# Side-chain choices in a minibinder for a PadR-like regulator

Our target is a PadR-like family transcriptional regulator from Atopobiaceae.

Here is its sequence: MLKQGILGLLNYGDMTGYEIKTIFQQSLNYFWTAQTSQIYRELQSLEKVGWVTSTHVTQKGKPDKKVFSITKDGKEELQRWLREDLQSSVLRIPLLMQTFFRGECSYEENLAFFRRIADNASSFPDGRELAVSAVDAYAAQMGAPEKALFWKFTIEYGKMHDEMLKAWSEKCIKELEEQHECTSH

And here is our starting minibinder: GFEKVDLDDFPNPKIRRLFLAFAAIFYANAGFYRQYHISSDDEEEDEAFAEELKSLTEQFLKELAEAQ

The two are predicted to dock like this:
């Protein structure tokens, strides 16, 4: 995933290692966690196999920077990967593991837990509307307005996931309260 | 938490705009991200970063409208 994420970024334009690392960690890290050292090692590996190239750019008053570019072979590899069937992924959901064992906690602790999830299930206020507007504007400025659709699909996924978590946690709270009320009779 | 970013380190305006667009996606889904990485006590810092990102994004949209 890390190499494919880097190739995907570089398909939008040439970038320094700092730009790749910063954009990855402020966006794609949401889908696939990568440490700074992993990103730089992957860039070296991608250059070694000929999927990216780099040039040195002189900077006034700063050390030279490497600017990375995707090659034709790198673009072909990105396309090969996008055409692969996505097999079943390993499901790792800390929320469900914690929920499974909450019988070990008190009624009040469990209410607080699920209420916090319900409260946190919302995005920042107005953030999704602003993000949709920004993504459409940036894609138009880059001459690629159709690409914004796919970026917005990932925004919608997060929205629907938050809606699901809110509905789920509210059901858990209701069931927990009903059970507590019955045992208090 | 979110890392503070210096926009002066993005001198290419095309790449700076790409960063802001992609960071806005991350910000829009920050609640979803926190659920998968266990909730954090840094909610106030995340809100401060989110306001900064919102302000930068609004400034970009304003500059774009004026360039038309």
């Amino acid at each position: 995933m890390l190499k494919q994420g880097i190739l995907g970024l570089l398909n939008y334009g040439d970038m320094t290692g700092y730009e790749i690392k910063t954009i990855f960690q402020q966006s794609l890290n949401y889908f696939w966690t990568a440490q700074t050292s992993q990103i730089y090692r992957e860039l070296q590996s991608l250059e070694k196999v000929g999927w990216v190239t780099s040039t040195h750019v002189t900077q006034k008053g700063k050390p030279d920077k490497k600017v990375f570019s995707i090659t034709k072979d790198g673009k072909e590899e990105l396309q090969r990967w996008l055409r692969e069937d996505l097999q079943s992924s390993v499901l790792r959901i800390p929320l469900l593991m914690q929920t499974f064992f909450r019988g070990e906690c008190s009624y009040e602790e469990n209410l607080a837990f699920f209420r916090r999830i319900a409260d946190n299930a919302s995005s920042f206020p107005d953030g999704r509307e602003l993000a949709v507007s920004a993504v459409d504007a940036y894609a138009a400025q880059m001459g690629a307005p159709e690409k914004a659709l796919f970026w917005k699909f990932t925004i919608e996924y997060g929205k629907m996931h938050d809606e699901m978590l809110k509905a789920w946690s509210e059901k858990c709270i209701k069931e927990l309260e009903e059970q507590h009320e019955c045992t208090s009779h | 938490g979110f890392e503070k970013v210096d926009l002066d380190d993005f001198p290419n305006p095309k790449i700076r705009r790409l960063f802001l667009a992609f960071a806005a996606i991350f910000y829009a889904n920050a609640g979803f991200y926190r659920q998968y990485h266990i909730s954090s006590d840094d909610e106030e810092e995340d809100e401060a970063f989110a306001e900064e990102l919102k302000s930068l994004t609004e400034q970009f949209l304003k500059e774009l409208a004026e360039a038309q």

Every structure and binding change we discuss comes from computation, with nothing measured at the bench.

## 1. Positions 26 and 46

We begin by mutating the binder's phenylalanine 26 to alanine and aspartate 46 to phenylalanine. The prediction: strongly affinity-enhancing.

In the first helix, Phe26 lies against target Gln26 and Tyr30, whereas alanine meets Ser27 and Tyr30. Position 46, in the second helix, has no consistent contact before or after. A smaller residue at 26 may let the helix settle better, but we cannot divide the credit. Both mutations go forward.

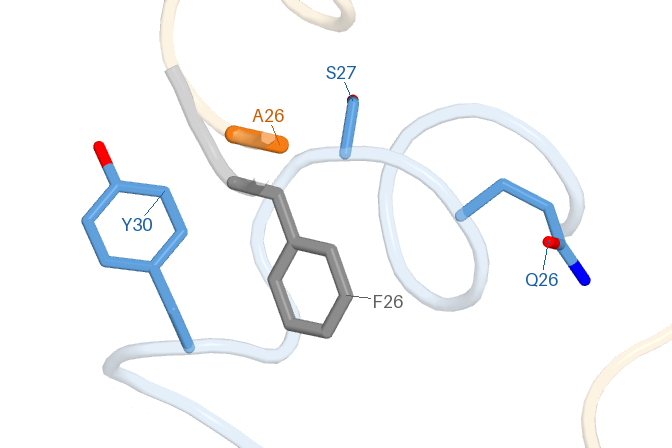
Phenylalanine 26 (gray) to alanine (orange), with target Gln26, Ser27 and Tyr30 in blue. Dashes in these pictures mark polar contacts in a single prediction; the text follows the consensus of the predictions, so the two can differ.

## 2. Positions 24 and 33

Let's talk about alanine 24 to valine with tyrosine 33 to valine. Together they hurt predicted binding.

Both sit in the first helix. Position 24 touches target Ala131 either way, while position 33 keeps target Tyr30 but loses target Asn29. Perhaps the ring's reach matters, or the helix dislikes branched valines. We keep neither.

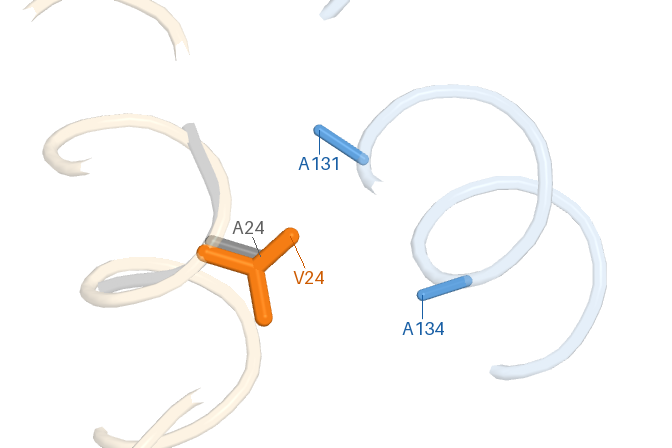
Alanine 24 to valine, beside target Ala131 and Ala134.

## 3. Position 26

With alanine 26 to valine, the modelled interaction loses strength against the best design so far.

Valine retains target Ser27 but loses Tyr30, despite being larger. This lone mutation suggests that the spot suits a small, helix-friendly residue, so alanine stays.

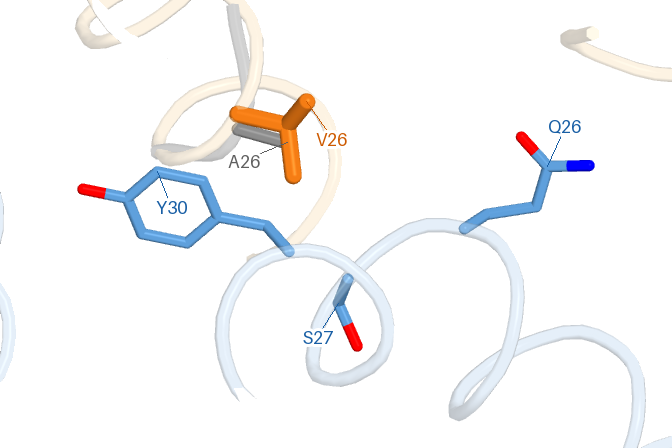
Alanine 26 to valine, with target Gln26, Ser27 and Tyr30.

## 4. Positions 11 and 29

The summary for proline 11 to glutamate with asparagine 29 to leucine: a predicted setback.

In the opening loop, position 11 trades contact with target Glu19 for a salt bridge to Lys65. In the first helix, leucine keeps target Tyr30 and adds Phe31, but cannot make asparagine's hydrogen bond to the target's Thr154 backbone. Losing that bond, or proline's rigidity, may be the cost.

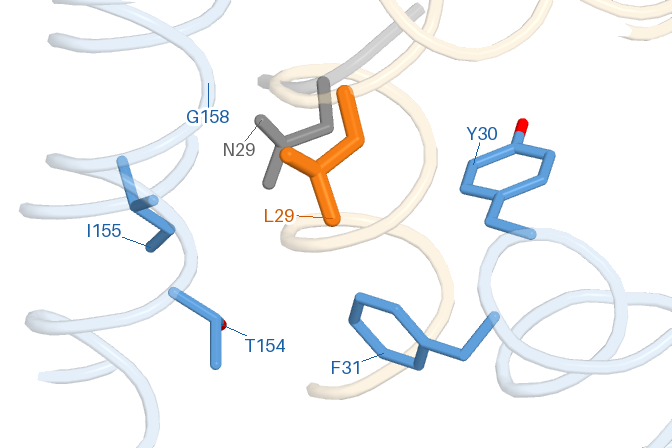
Asparagine 29 to leucine, near target Tyr30, Phe31 and Thr154.

## 5. Positions 35 and 57

The sequence containing glutamine 35 to arginine and threonine 57 to valine is expected to bind about as tightly as the best design so far.

Arginine, late in the first helix, keeps target Leu165 and adds a salt bridge to Asp162. In the second helix, position 57 lets go of target Leu130. These effects may cancel, or both may be small; we retain neither mutation.

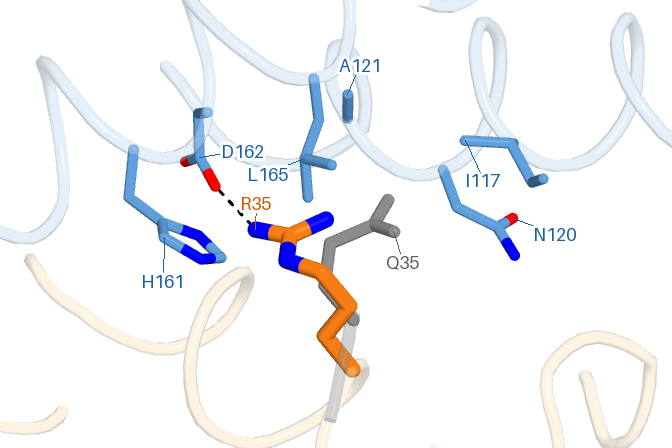
Glutamine 35 to arginine, near target Asp162 and Leu165.

## 6. Position 58

For glutamate 58 to proline, the computed verdict is affinity-reducing.

Glutamate only grazes target Leu130, and proline has no lasting contact. With so little to lose directly, the likelier cause is proline disturbing the second helix, since it lacks a backbone amide hydrogen.

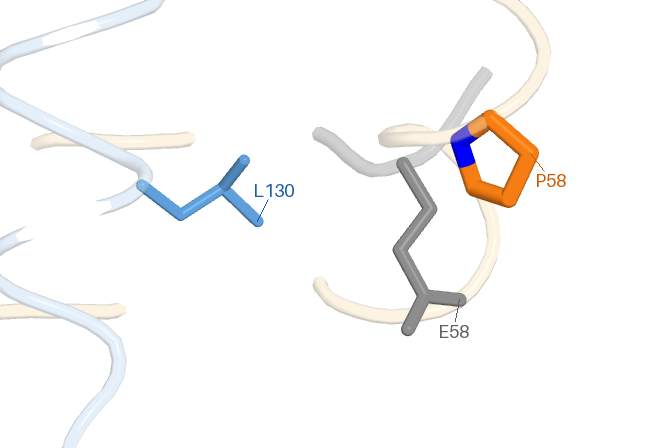
Glutamate 58 to proline, with target Leu130.

## 7. Position 12

Let's turn to asparagine 12 to histidine. It leaves predicted binding essentially unchanged.

This loop position gives up a backbone hydrogen bond with target Glu19, and histidine finds no regular partner. The bond appears dispensable, but with nothing gained, asparagine stays.

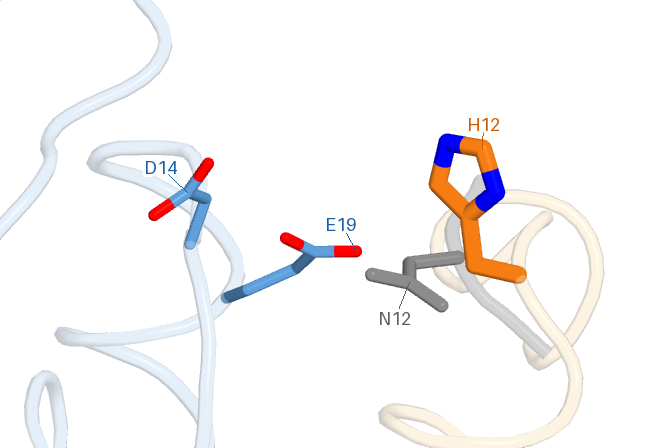
Asparagine 12 to histidine, with target Asp14 and Glu19.

## 8. Position 35

The glutamine 35 to isoleucine variant roughly matches the modelled strength of the best design so far.

Both side chains rest against target Leu165, as arginine does. The position seems to accept polar, charged and hydrophobic residues alike, and we stay with glutamine.

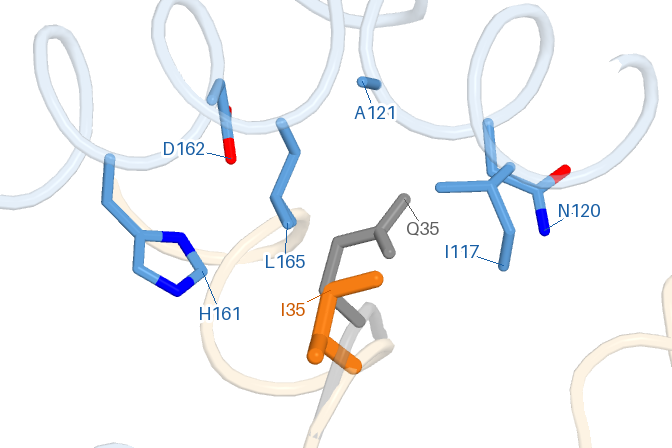
Glutamine 35 to isoleucine, near target His161 and Leu165.

## 9. Positions 17 and 33

Arginine 17 to valine with tyrosine 33 to methionine amounts to a predicted setback.

Early in the first helix, position 17 exchanges a hydrogen bond to target Gln141 for contact with Tyr138. Methionine keeps target Tyr30 but loses target Asn29, just as valine does, and the binder's own Asn29 loses its bond to target Thr154. Tyr33 may help organize this region, though either mutation could be responsible.

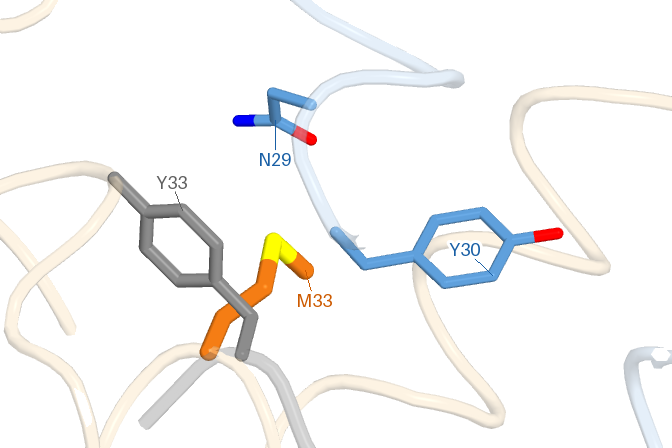
Tyrosine 33 to methionine, with target Asn29 and Tyr30.

## 10. Position 3

The sequence containing glutamate 3 to proline is predicted to bind with much the same tightness.

A salt bridge to target Lys21 gives way to a glancing contact with Gln26. Charge pairs on a loop often contribute little because water competes for them, which may apply here. We keep glutamate.

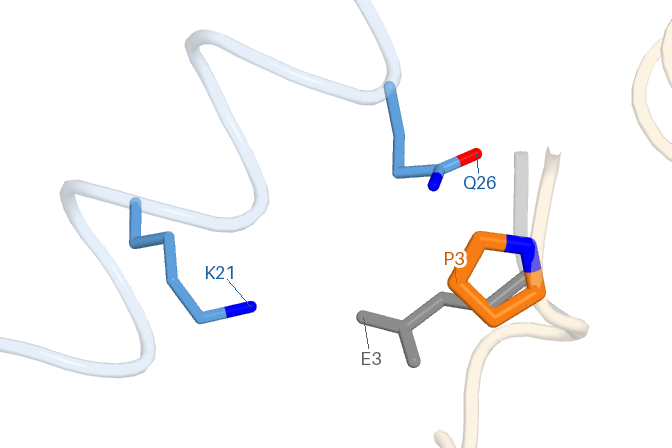
Glutamate 3 to proline, with target Lys21 and Gln26.

## 11. Positions 6 and 25

For aspartate 6 to histidine with isoleucine 25 to tyrosine, the prediction reads: strongly affinity-reducing.

Loop position 6 loses only a faint contact with target Tyr18. Ile25, midway along the first helix, nestles among target Tyr30, Val135, Trp151 and Ile155. Tyrosine reaches target Ser27 and hydrogen-bonds to Thr154, but loses Tyr30 and Val135. A poor fit in this hydrophobic pocket is plausible, although the mutations are not tested separately.

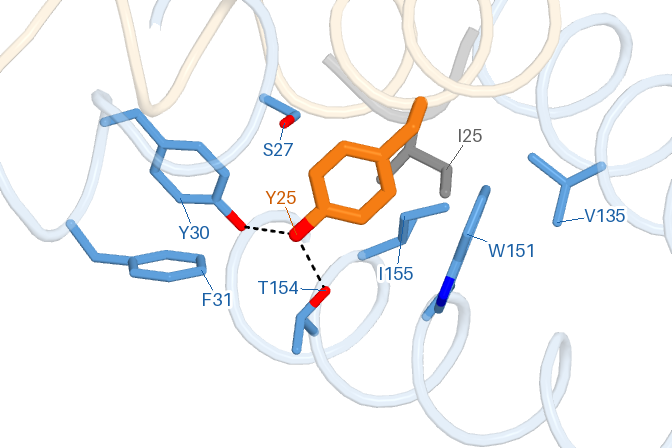
Isoleucine 25 to tyrosine, among target Tyr30, Val135, Trp151, Thr154 and Ile155.

## 12. Positions 19 and 23

Let's talk about phenylalanine 19 to tyrosine with alanine 23 to tyrosine. They hurt predicted binding badly.

Phe19 spans target Thr22, Ile23, Gln26 and Ser27. Tyrosine there hydrogen-bonds to Gln26 but loses Ser27. At binder position 23, a methyl group brushing target Ser27 becomes a ring against Gln26, while the binder's Val5 loses target Thr22 and Gln26. The added bulk on the first helix may crowd this patch.

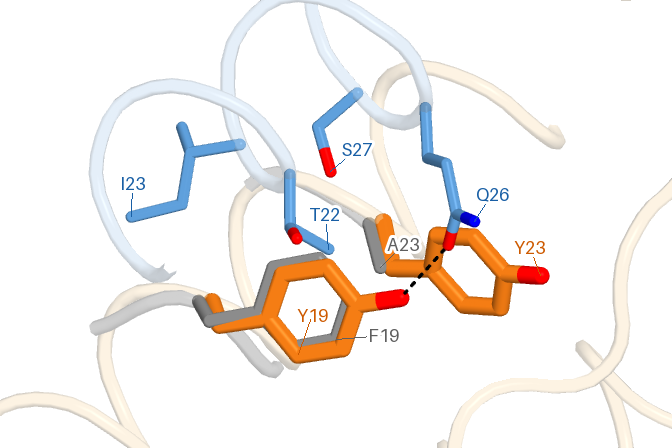
Phenylalanine 19 to tyrosine and alanine 23 to tyrosine, with target Thr22, Ile23, Gln26 and Ser27.

## 13. Positions 26 and 29

With alanine 26 to isoleucine and asparagine 29 to methionine, the computed interaction is weaker than in the best design so far.

Isoleucine preserves contact with target Ser27 and Tyr30. Methionine touches target Phe31, Thr154, Ile155 and Gly158, but gives up Tyr30 and the hydrogen bond to Thr154. Extra hydrophobic bulk apparently does not replace the fit of the smaller pair.

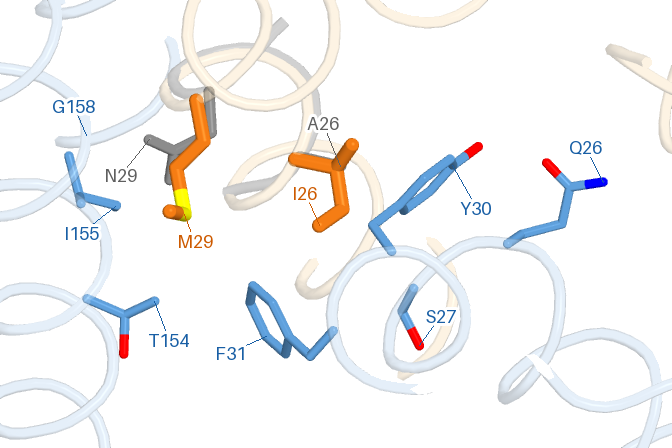
Asparagine 29 to methionine and alanine 26 to isoleucine, near target Ser27, Tyr30, Phe31 and Thr154.

## 14. Position 60

The summary for phenylalanine 60 to leucine: a predicted improvement.

From the second helix, phenylalanine contacts target Tyr138. Leucine holds on to it and adds Ala134, suggesting that a smaller, branched side chain follows this target helix better. Nearby, binder Arg17 swaps its hydrogen bond to target Gln141 for contact with Tyr138. We carry leucine forward.

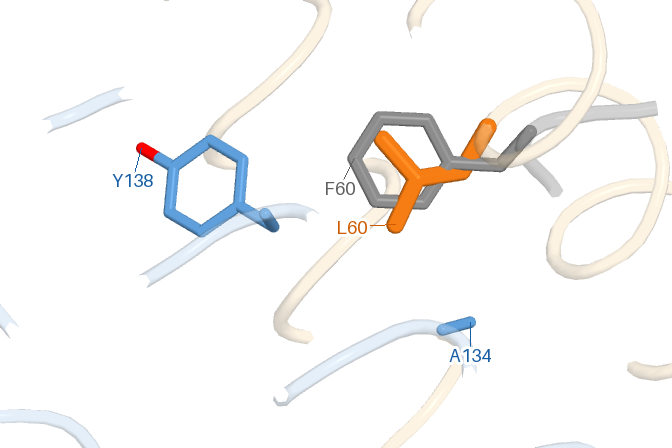
Phenylalanine 60 to leucine, with target Ala134 and Tyr138.

## 15. Positions 1 and 29

The sequence containing glycine 1 to histidine and asparagine 29 to serine is expected to bind more loosely than the best design so far.

The binder's tip loses a marginal contact with target Gln26. Serine still meets target Tyr30 but lacks the bond to Thr154. It may be too short to reach, though histidine could share the blame.

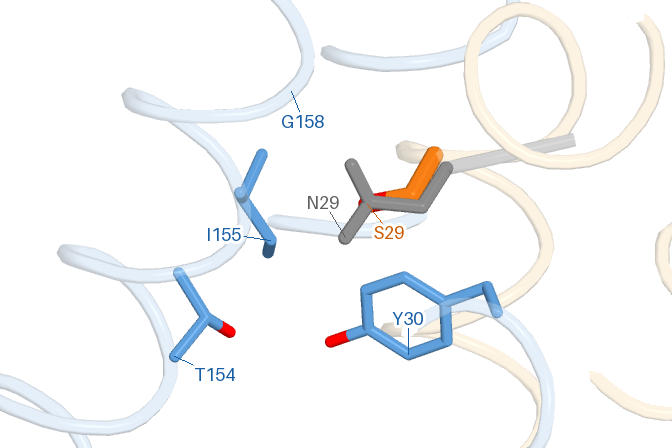
Asparagine 29 to serine, near target Tyr30 and Thr154.

## 16. Position 29

For asparagine 29 to tyrosine alone, the computed verdict is affinity-reducing.

Tyrosine keeps target Tyr30 and hydrogen-bonds to the backbone of both Thr154 and Gly158. Yet binder Phe32 loses target Tyr157, and binder Tyr33 loses target Tyr30. Hydrogen bonding evidently isn't enough; the large ring may unsettle its neighbors.

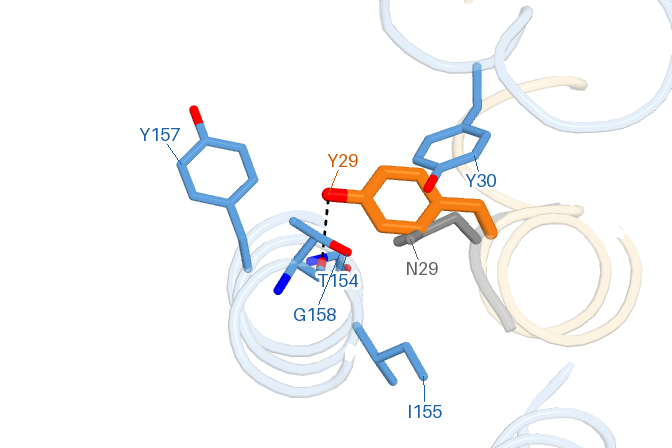
Asparagine 29 to tyrosine, near target Tyr30, Thr154, Tyr157 and Gly158.

## 17. Position 21

Let's consider alanine 21 to valine. It makes no clear difference to predicted binding.

Valine, in the first helix, keeps target Tyr138 and also reaches Val135 and Trp151. The contacts don't explain why this brings no benefit, and alanine stays.

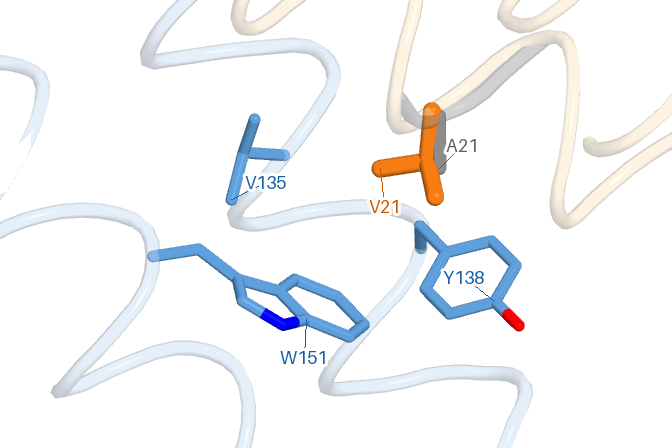
Alanine 21 to valine, with target Val135, Tyr138 and Trp151.

## What this target wants

Our best design overall is variant 14, predicted to bind far better than the start. It carries phenylalanine 26 to alanine, aspartate 46 to phenylalanine and phenylalanine 60 to leucine.

Here is its sequence: GFEKVDLDDFPNPKIRRLFLAFAAIAYANAGFYRQYHISSDDEEEFEAFAEELKSLTEQLLKELAEAQ

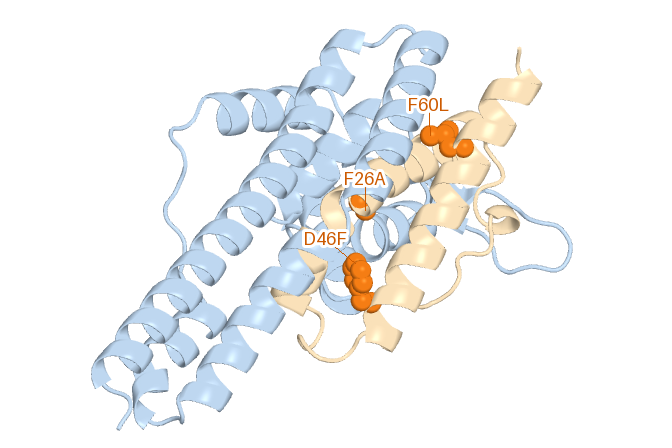
The final complex, with the target pale blue, the binder pale orange and the side chains that differ from the start as orange spheres.

The predictions favor a closely fitted first helix. On the binder, that means a small alanine at 26 against target Ser27 and Tyr30, and a compact asparagine at 29 bonding to the target's Thr154 backbone. Paired mutations also point, less firmly, to aliphatic Ile25 beside target Trp151, aromatic Phe19 over target Thr22 and Ile23, and Tyr33 against target Tyr30.

On the second helix, they favor leucine at 60 against target Ala134 and Tyr138. Binder Phe46 touches target Phe124 in the final model, though its separate contribution is unknown.

Binder positions 3, 12, 21 and 35 tolerate the replacements tried. The predictions argue against proline within the second helix, bulkier residues at 26 and 29, and probably tyrosines crowding positions 19, 23 and 25. Above all, they favor side chains of a suitable size, since an added hydrogen bond or salt bridge guarantees no gain.